Scientist: The target is a Colicin D immunity protein domain-containing protein from an unclassified Pseudoalteromonas, possibly just one domain of it: MSPIMNNLRELLLTFTAGNKNIKSFCDDFYRLHDLGEDQTEYSEEFSEQLDSLSELTGRFSDVEEDLAKYPSVYISERELVEKINKVKDFLNLEEG

The starting design is an 84-residue minibinder: MLAIEIAREKVEAAGSVEETREGVEAVKQALRLIRVMSRSQLEEIRGIVKELKSKAESLTNEPDRVALLIKIDRQLETVEEALQ

Here is the predicted structure of the unmutated complex.
Amino acid sequence: MSPIMNNLRELLLTFTAGNKNIKSFCDDFYRLHDLGEDQTEYSEEFSEQLDSLSELTGRFSDVEEDLAKYPSVYISERELVEKINKVKDFLNLEEG
Amino acid sequence: MLAIEIAREKVEAAGSVEETREGVEAVKQALRLIRVMSRSQLEEIRGIVKELKSKAESLTNEPDRVALLIKIDRQLETVEEALQ
């Protein structure tokens, strides 16, 4: 398992175990995925899931006014957690 | 650095929402190299991101403008932190 994939797995597990708040998860994921040098040969489908999750970490808001006023822009915690769980499933498949 | 040159070209050419999205993508690819940028390169990409922000602020479709500015502000924050 590559160091990047291991760090991603650890981040996902730390969050879903309740040991990291969602805002910290969003920051940590961005720094791991978007700012990291990506030499890993992920499948195209997994890479698309990671890029999509990165997008959603930027659009997360816990402010009800944001969600009501710009529903096509902001996403809720429930929607983000749903995506995080989907990425966990893809990671398990990617690891084989 | 080629990635910065690509980002500059895309941002300078951007006028439409889609072209602005292309600028955001080009900046994203450049920022994958942020850890090896010199201070001069960081200052250059900061200028490019500020230009991108100005262009996004002129977009008339409000949801597209808001979504793009969220991304651009995140990119600008990243560059500013690296310059600290």
């Amino acid at each position: 398992m590559s160091p990047i994939m291991n760090n991603l797995r650890e981040l996902l597990l730390t969050f879903t175990a309740g040991n990291k708040n969602i805002k910290s998860f969003c920051d940590d994921f961005y720094r791991l995925h978007d700012l990291g040098e990506d030499q890993t040969e992920y499948s195209e489908e997994f890479s698309e899931q990671l890029d999509s999750l990165s997008e959603l970490t930027g659009r997360f808001s816990d402010v009800e006014e944001d969600l009501a006023k710009y529903p096509s822009v902001y996403i809720s915690e429930r929607e983000l957690v749903e995506k995080i769980n989907k990425v966990k499933d893809f990671l398990n498949l990617e690891e084989g | 650095m080629l990635a910065i040159e690509i980002a500059r070209e895309k941002v300078e050419a951007a006028g439409s929402v889609e072209e602005t999205r292309e600028g955001v993508e080009a900046v994203k690819q450049a920022l994958r190299l942020i850890r090896v940028m010199s201070r001069s390169q960081l200052e250059e990409i900061r200028g490019i991101v500020k230009e991108l922000k100005s262009k996004a602020e002129s977009l008339t479709n409000e949801p597209d403008r808001v979504a793009l500015l969220i991304k651009i502000d995140r990119q600008l924050e990243t560059v500013e932190e690296a310059l600290q």

Where do they meet?

Colleague: The site combines helical target residues, including D27, Y30, D34, L35 and E55, with loops bearing G36, E37, Y70, V73 and Y74. The binder mainly presents helix 4, while its R32 reaches across from helix 2. Every structure and binding outcome here is computed rather than measured.

Scientist: Take K50R, in binder helix 3, where the lysine has no stable contact with the target. Does predicted binding rise?

Colleague: No, it stays about flat. Arginine keeps the charge and finds no partner either. The starting design remains the running best.

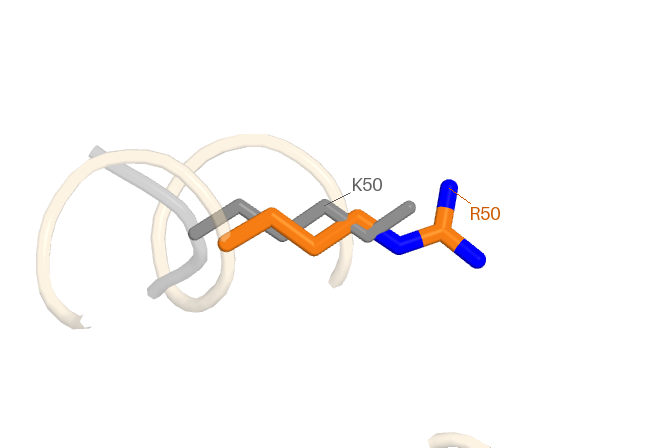
K50R, with no target residue near enough to draw; close-ups show the old side chain in gray, the new in orange and target residues in blue. Throughout, dashed lines are the polar contacts of just the one model drawn; the text goes by what most predictions agree on, which may be fewer bonds.

Scientist: P63D replaces a helix 4 proline that grazes target S72 and V73. Is this a predicted gain of binding?

Colleague: Yes, it gains. Aspartate settles against V73. It may fit this loop better, and it often suits the beginning of a helix. P63D joins the running best.

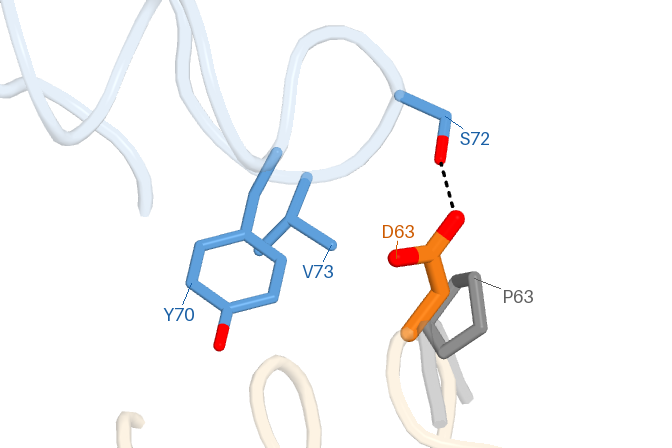
P63D beside target Y70, S72 and V73.

Scientist: Binder Q75, in helix 4, only brushes target Y30. Is Q75L predicted to enhance affinity, reduce it or leave it alone?

Colleague: Reduce it. Leucine gets no better hold on Y30, and binder T78 loses its packing against target L35. The mutation may add hydrophobic surface without burying it.

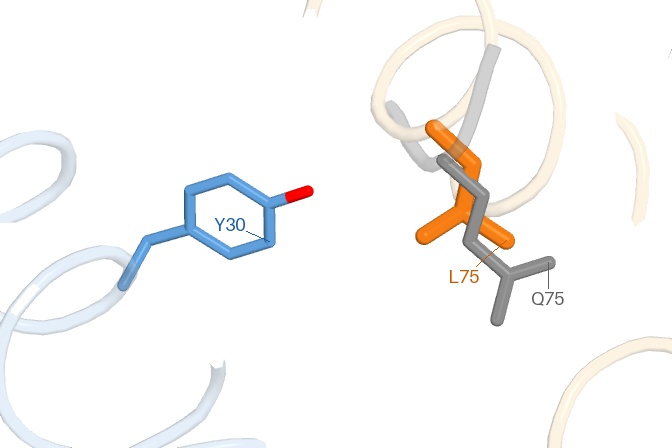
Q75L near target Y30.

Scientist: Binder I70 rests against target Y74. Does modelled binding rise with I70W?

Colleague: No, it falls sharply, and the binder can no longer be placed reliably. Tryptophan is probably too bulky for the space that isoleucine fills in the middle of helix 4.

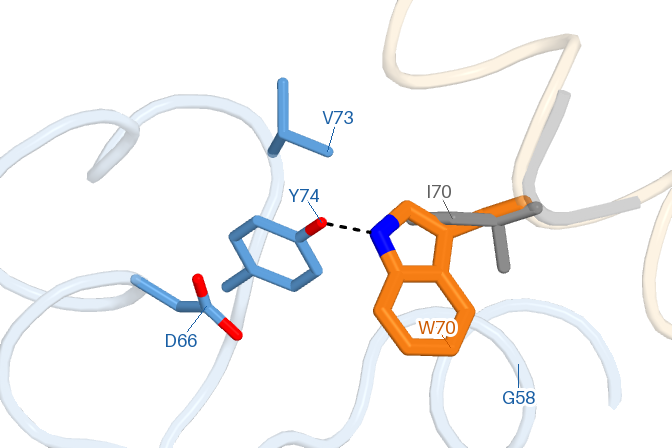
I70W among target G58, D66, V73 and Y74.

Scientist: Binder R74, one turn along, hydrogen-bonds to the backbone of target C26 and lies against Y30. Should we expect R74Y to gain binding?

Colleague: No, a large loss is predicted. Tyrosine still meets Y30, but the hydrogen bond goes. Packing alone apparently cannot replace arginine's long, charged, hydrogen-donating side chain.

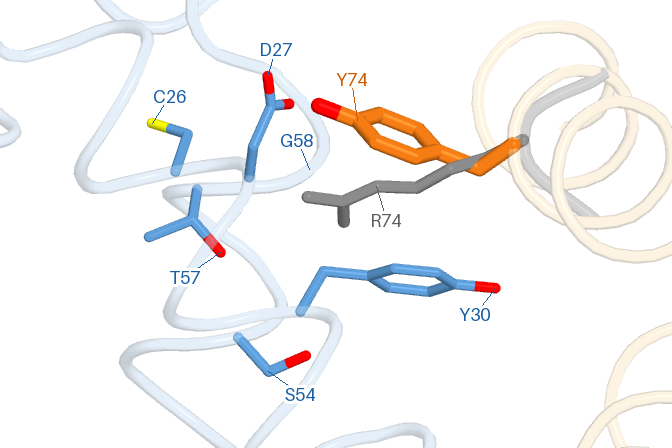
R74Y with target C26, D27, Y30 and T57.

Scientist: Binder D63 sits against target V73. How would you classify D63W?

Colleague: As affinity-reducing in the model. Tryptophan touches target Y70, P71 and S72 instead of V73. Broader contact does not help, perhaps because a small, charged residue suits this end of the helix better. D63 stays.

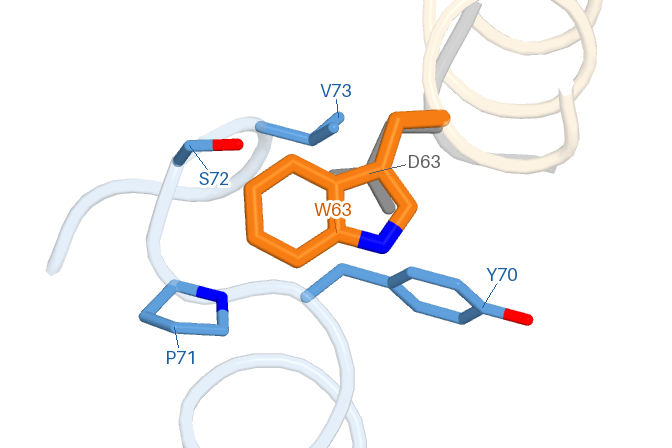
D63W against target Y70, P71, S72 and V73.

Scientist: In binder helix 2, K28 just skims target D34 and D51. Does K28R raise predicted binding?

Colleague: Yes, it rises. Arginine packs against D34. Binder R35 also engages target G36 and E37, and binder R74 trades its C26 hydrogen bond for a salt bridge to D27, though R32 loses a hydrogen bond to G36. The broader charged group may seat helix 2 better on this acidic patch. The running best now carries P63D+K28R.

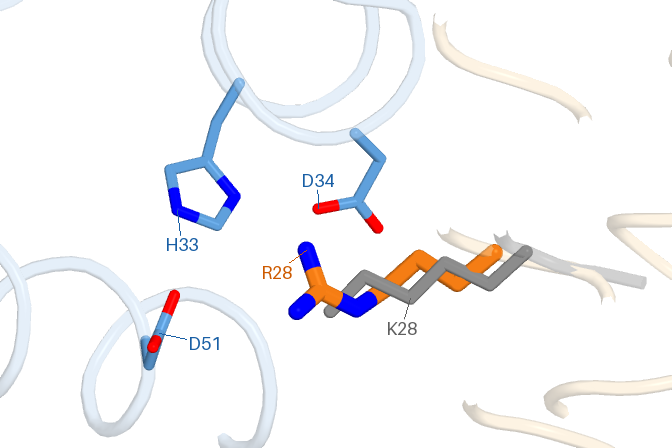
K28R near target H33, D34 and D51.

Scientist: Binder E62, early in helix 4, both hydrogen-bonds to target Y70 and packs against it. Is E62M a predicted gain?

Colleague: No, it loses heavily. Methionine keeps the packing but not the hydrogen bond, which probably helps anchor this end. Farther off, binder R28 loses contact with target D34.

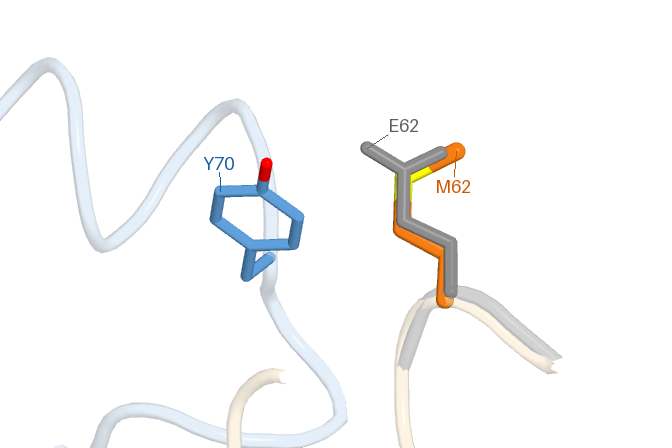
E62M beside target Y70.

Scientist: Binder R74 now pairs with target D27 and leans on Y30. Which class does R74E fall into?

Colleague: Strongly affinity-reducing, by prediction, with no trustworthy arrangement of the complex. Reversing the charge would put a carboxylate near D27, likely turning attraction into repulsion.

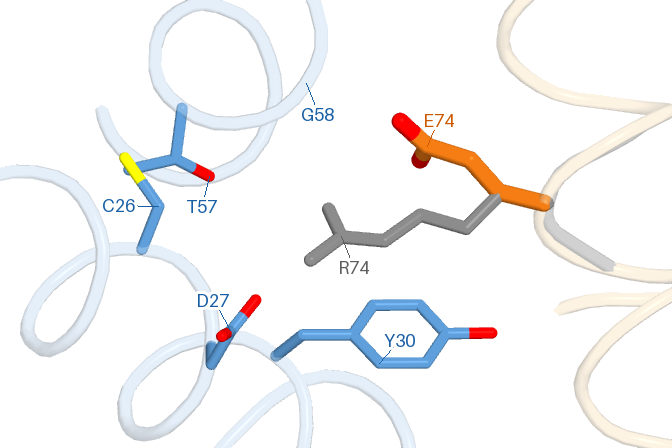
R74E laid onto the earlier design's pose, with target C26, D27 and Y30.

Scientist: N61 lies in a binder loop and makes no lasting target contact. Does computed binding rise after N61D?

Colleague: No, it falls. Aspartate makes no lasting contact either, so the contacts leave this loss unexplained.

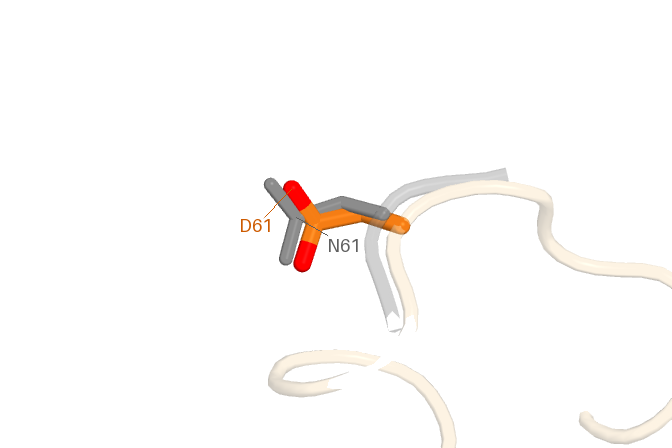
N61D, with no target residue close enough to draw.

Scientist: Binder A67, in helix 4, nestles against target V73. Does A67Q gain binding in the model?

Colleague: No, it loses a great deal. Glutamine keeps the V73 contact and adds a hydrogen bond to target E55, but binder R28 and R35 lose contacts around target D34, G36 and E37. The longer side chain may shift the whole binder, costing more than a new bond repays.

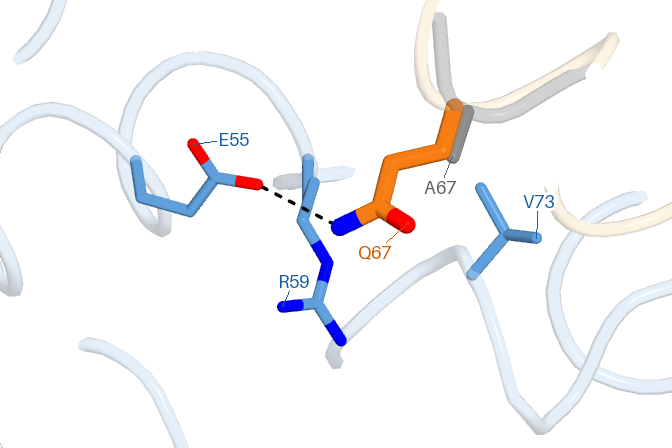
A67Q with target E55, R59 and V73.

Scientist: Consider E62K, replacing the glutamate that bonds to and packs against target Y70. Enhancing, reducing or neutral?

Colleague: Predicted affinity is greatly reduced. Like methionine, lysine lies against Y70 without the hydrogen bond, and the same helix 2 contacts go. Since neutral and positive replacements both suffer, losing the carboxylate is the likely common cause.

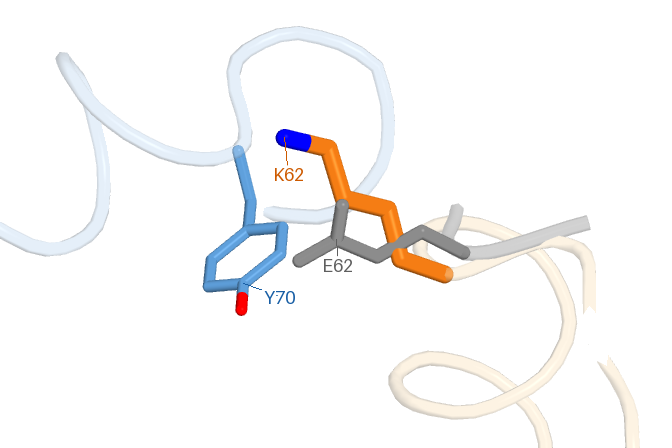
E62K beside target Y70.

Scientist: R74H puts histidine in place of the arginine that contacts target D27 and Y30. Does predicted binding rise?

Colleague: No, it falls, though less steeply than with glutamate. Histidine keeps the Y30 packing and loses the salt bridge. Being shorter and mostly uncharged, it probably cannot serve both partners.

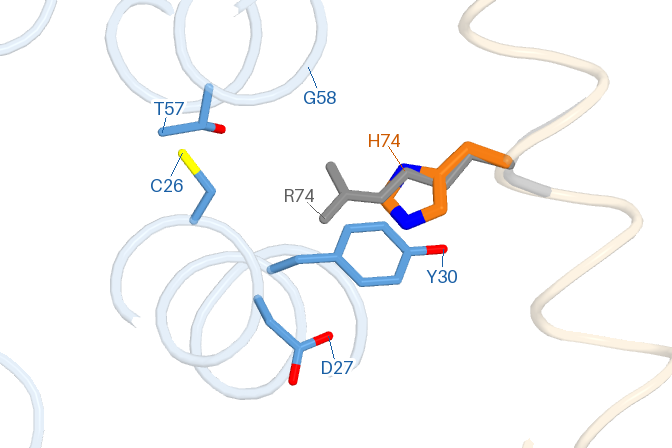
R74H with target C26, D27 and Y30.

Scientist: S40, in binder helix 3, has no consistent contact with the target. Is S40A expected to gain binding?

Colleague: No, it is expected to lose binding. Alanine also stays clear of the target, and the interface offers no explanation.

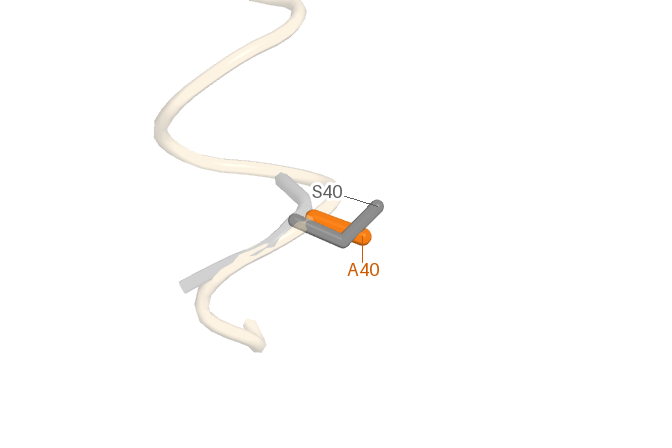
S40A, with no target residue within drawing range.

Scientist: Binder L31, in helix 2, lightly touches target Y30, D34 and L35. How does L31K classify?

Colleague: As strongly affinity-reducing in the prediction. Lysine forms a salt bridge with D34, but binder R28 loses that residue, and R32 loses its contacts with target H33 and G36. The lysine may compete with R28, while also giving up a nonpolar side chain suited to Y30 and L35.

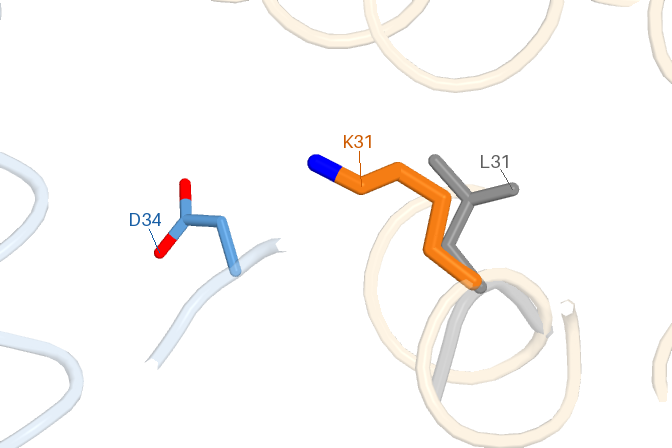
L31K near target D34, with the old binder laid onto the new pose.

Scientist: Binder Q75 makes only glancing contact with target Y30. Does Q75M raise modelled binding?

Colleague: No, it drops steeply. Methionine's contact is just as marginal, and binder R28, R32 and R35 each lose a contact with target D34 or G36. Nothing local clearly accounts for so large a drop.

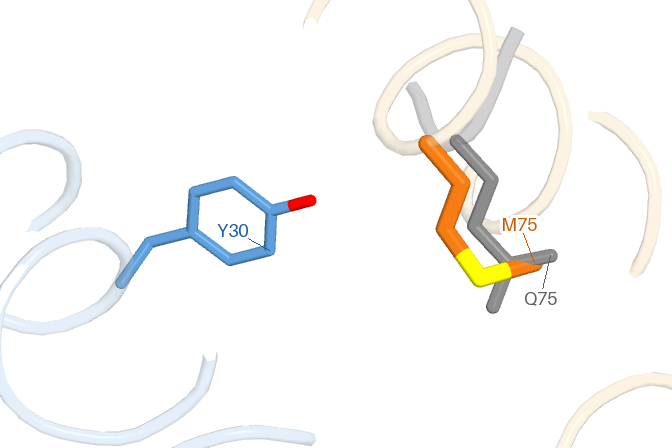
Q75M near target Y30.

Scientist: And Q75V, at that same glutamine on the fringe of target Y30? Is it a predicted gain?

Colleague: No, it is a large loss. Valine hardly reaches Y30, and binder R28 and R35 again lose contacts. Leucine, methionine and valine all fare worse than glutamine, suggesting a preference for polarity here, though the contacts do not establish why.

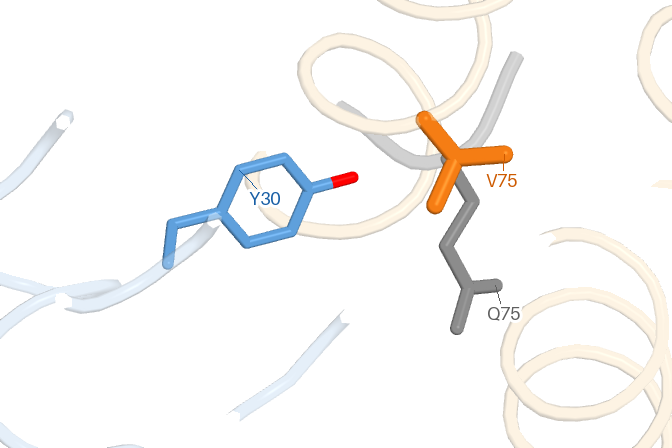
Q75V near target Y30.

Scientist: Which design comes out best overall?

Colleague: The one carrying K28R+P63D. It is predicted to bind far better than the start, with a confidently modelled interface. Its sequence is: MLAIEIAREKVEAAGSVEETREGVEAVRQALRLIRVMSRSQLEEIRGIVKELKSKAESLTNEDDRVALLIKIDRQLETVEEALQ

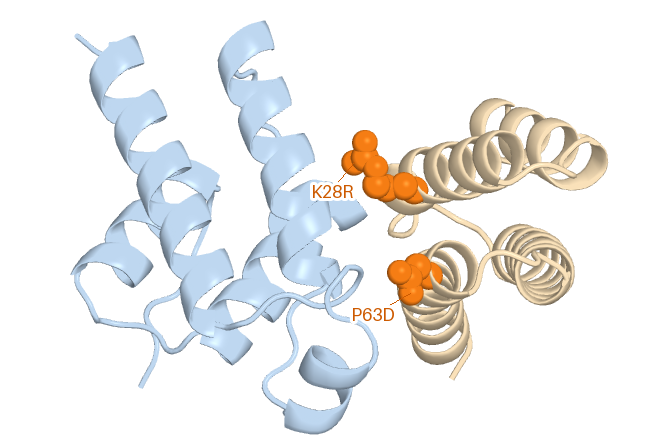
The whole final complex, with the target pale blue, the binder pale orange and the side chains changed from the start as orange spheres.

Scientist: So what does this target want from a binder?

Colleague: The predictions favor arginines facing its acidic side. Binder R74 pairs with target D27 while lying against Y30, and binder R28 packs on target D34. Binder R32 and R35 hydrogen-bond to the target backbone between H33 and G36, although neither is tested by mutation.

Toward the target's tyrosine-bearing loop, they favor binder E62 for its hydrogen bond to Y70, D63 and a small A67 against V73, and a moderately sized hydrophobic I70 against Y74. Also untested, binder V66 packs on target Y70, K71 pairs with target E55, and T78 contacts target Y30 and L35.

The predictions argue against added bulk at binder positions 63, 67 and 70, giving up E62 or R74, lysine in place of L31, and hydrophobic replacements for Q75. They also favor keeping S40 and N61, despite their lack of steady contacts. An extra hydrogen bond or salt bridge can accompany weaker predicted binding, so judge each one by what the rest of the interface keeps.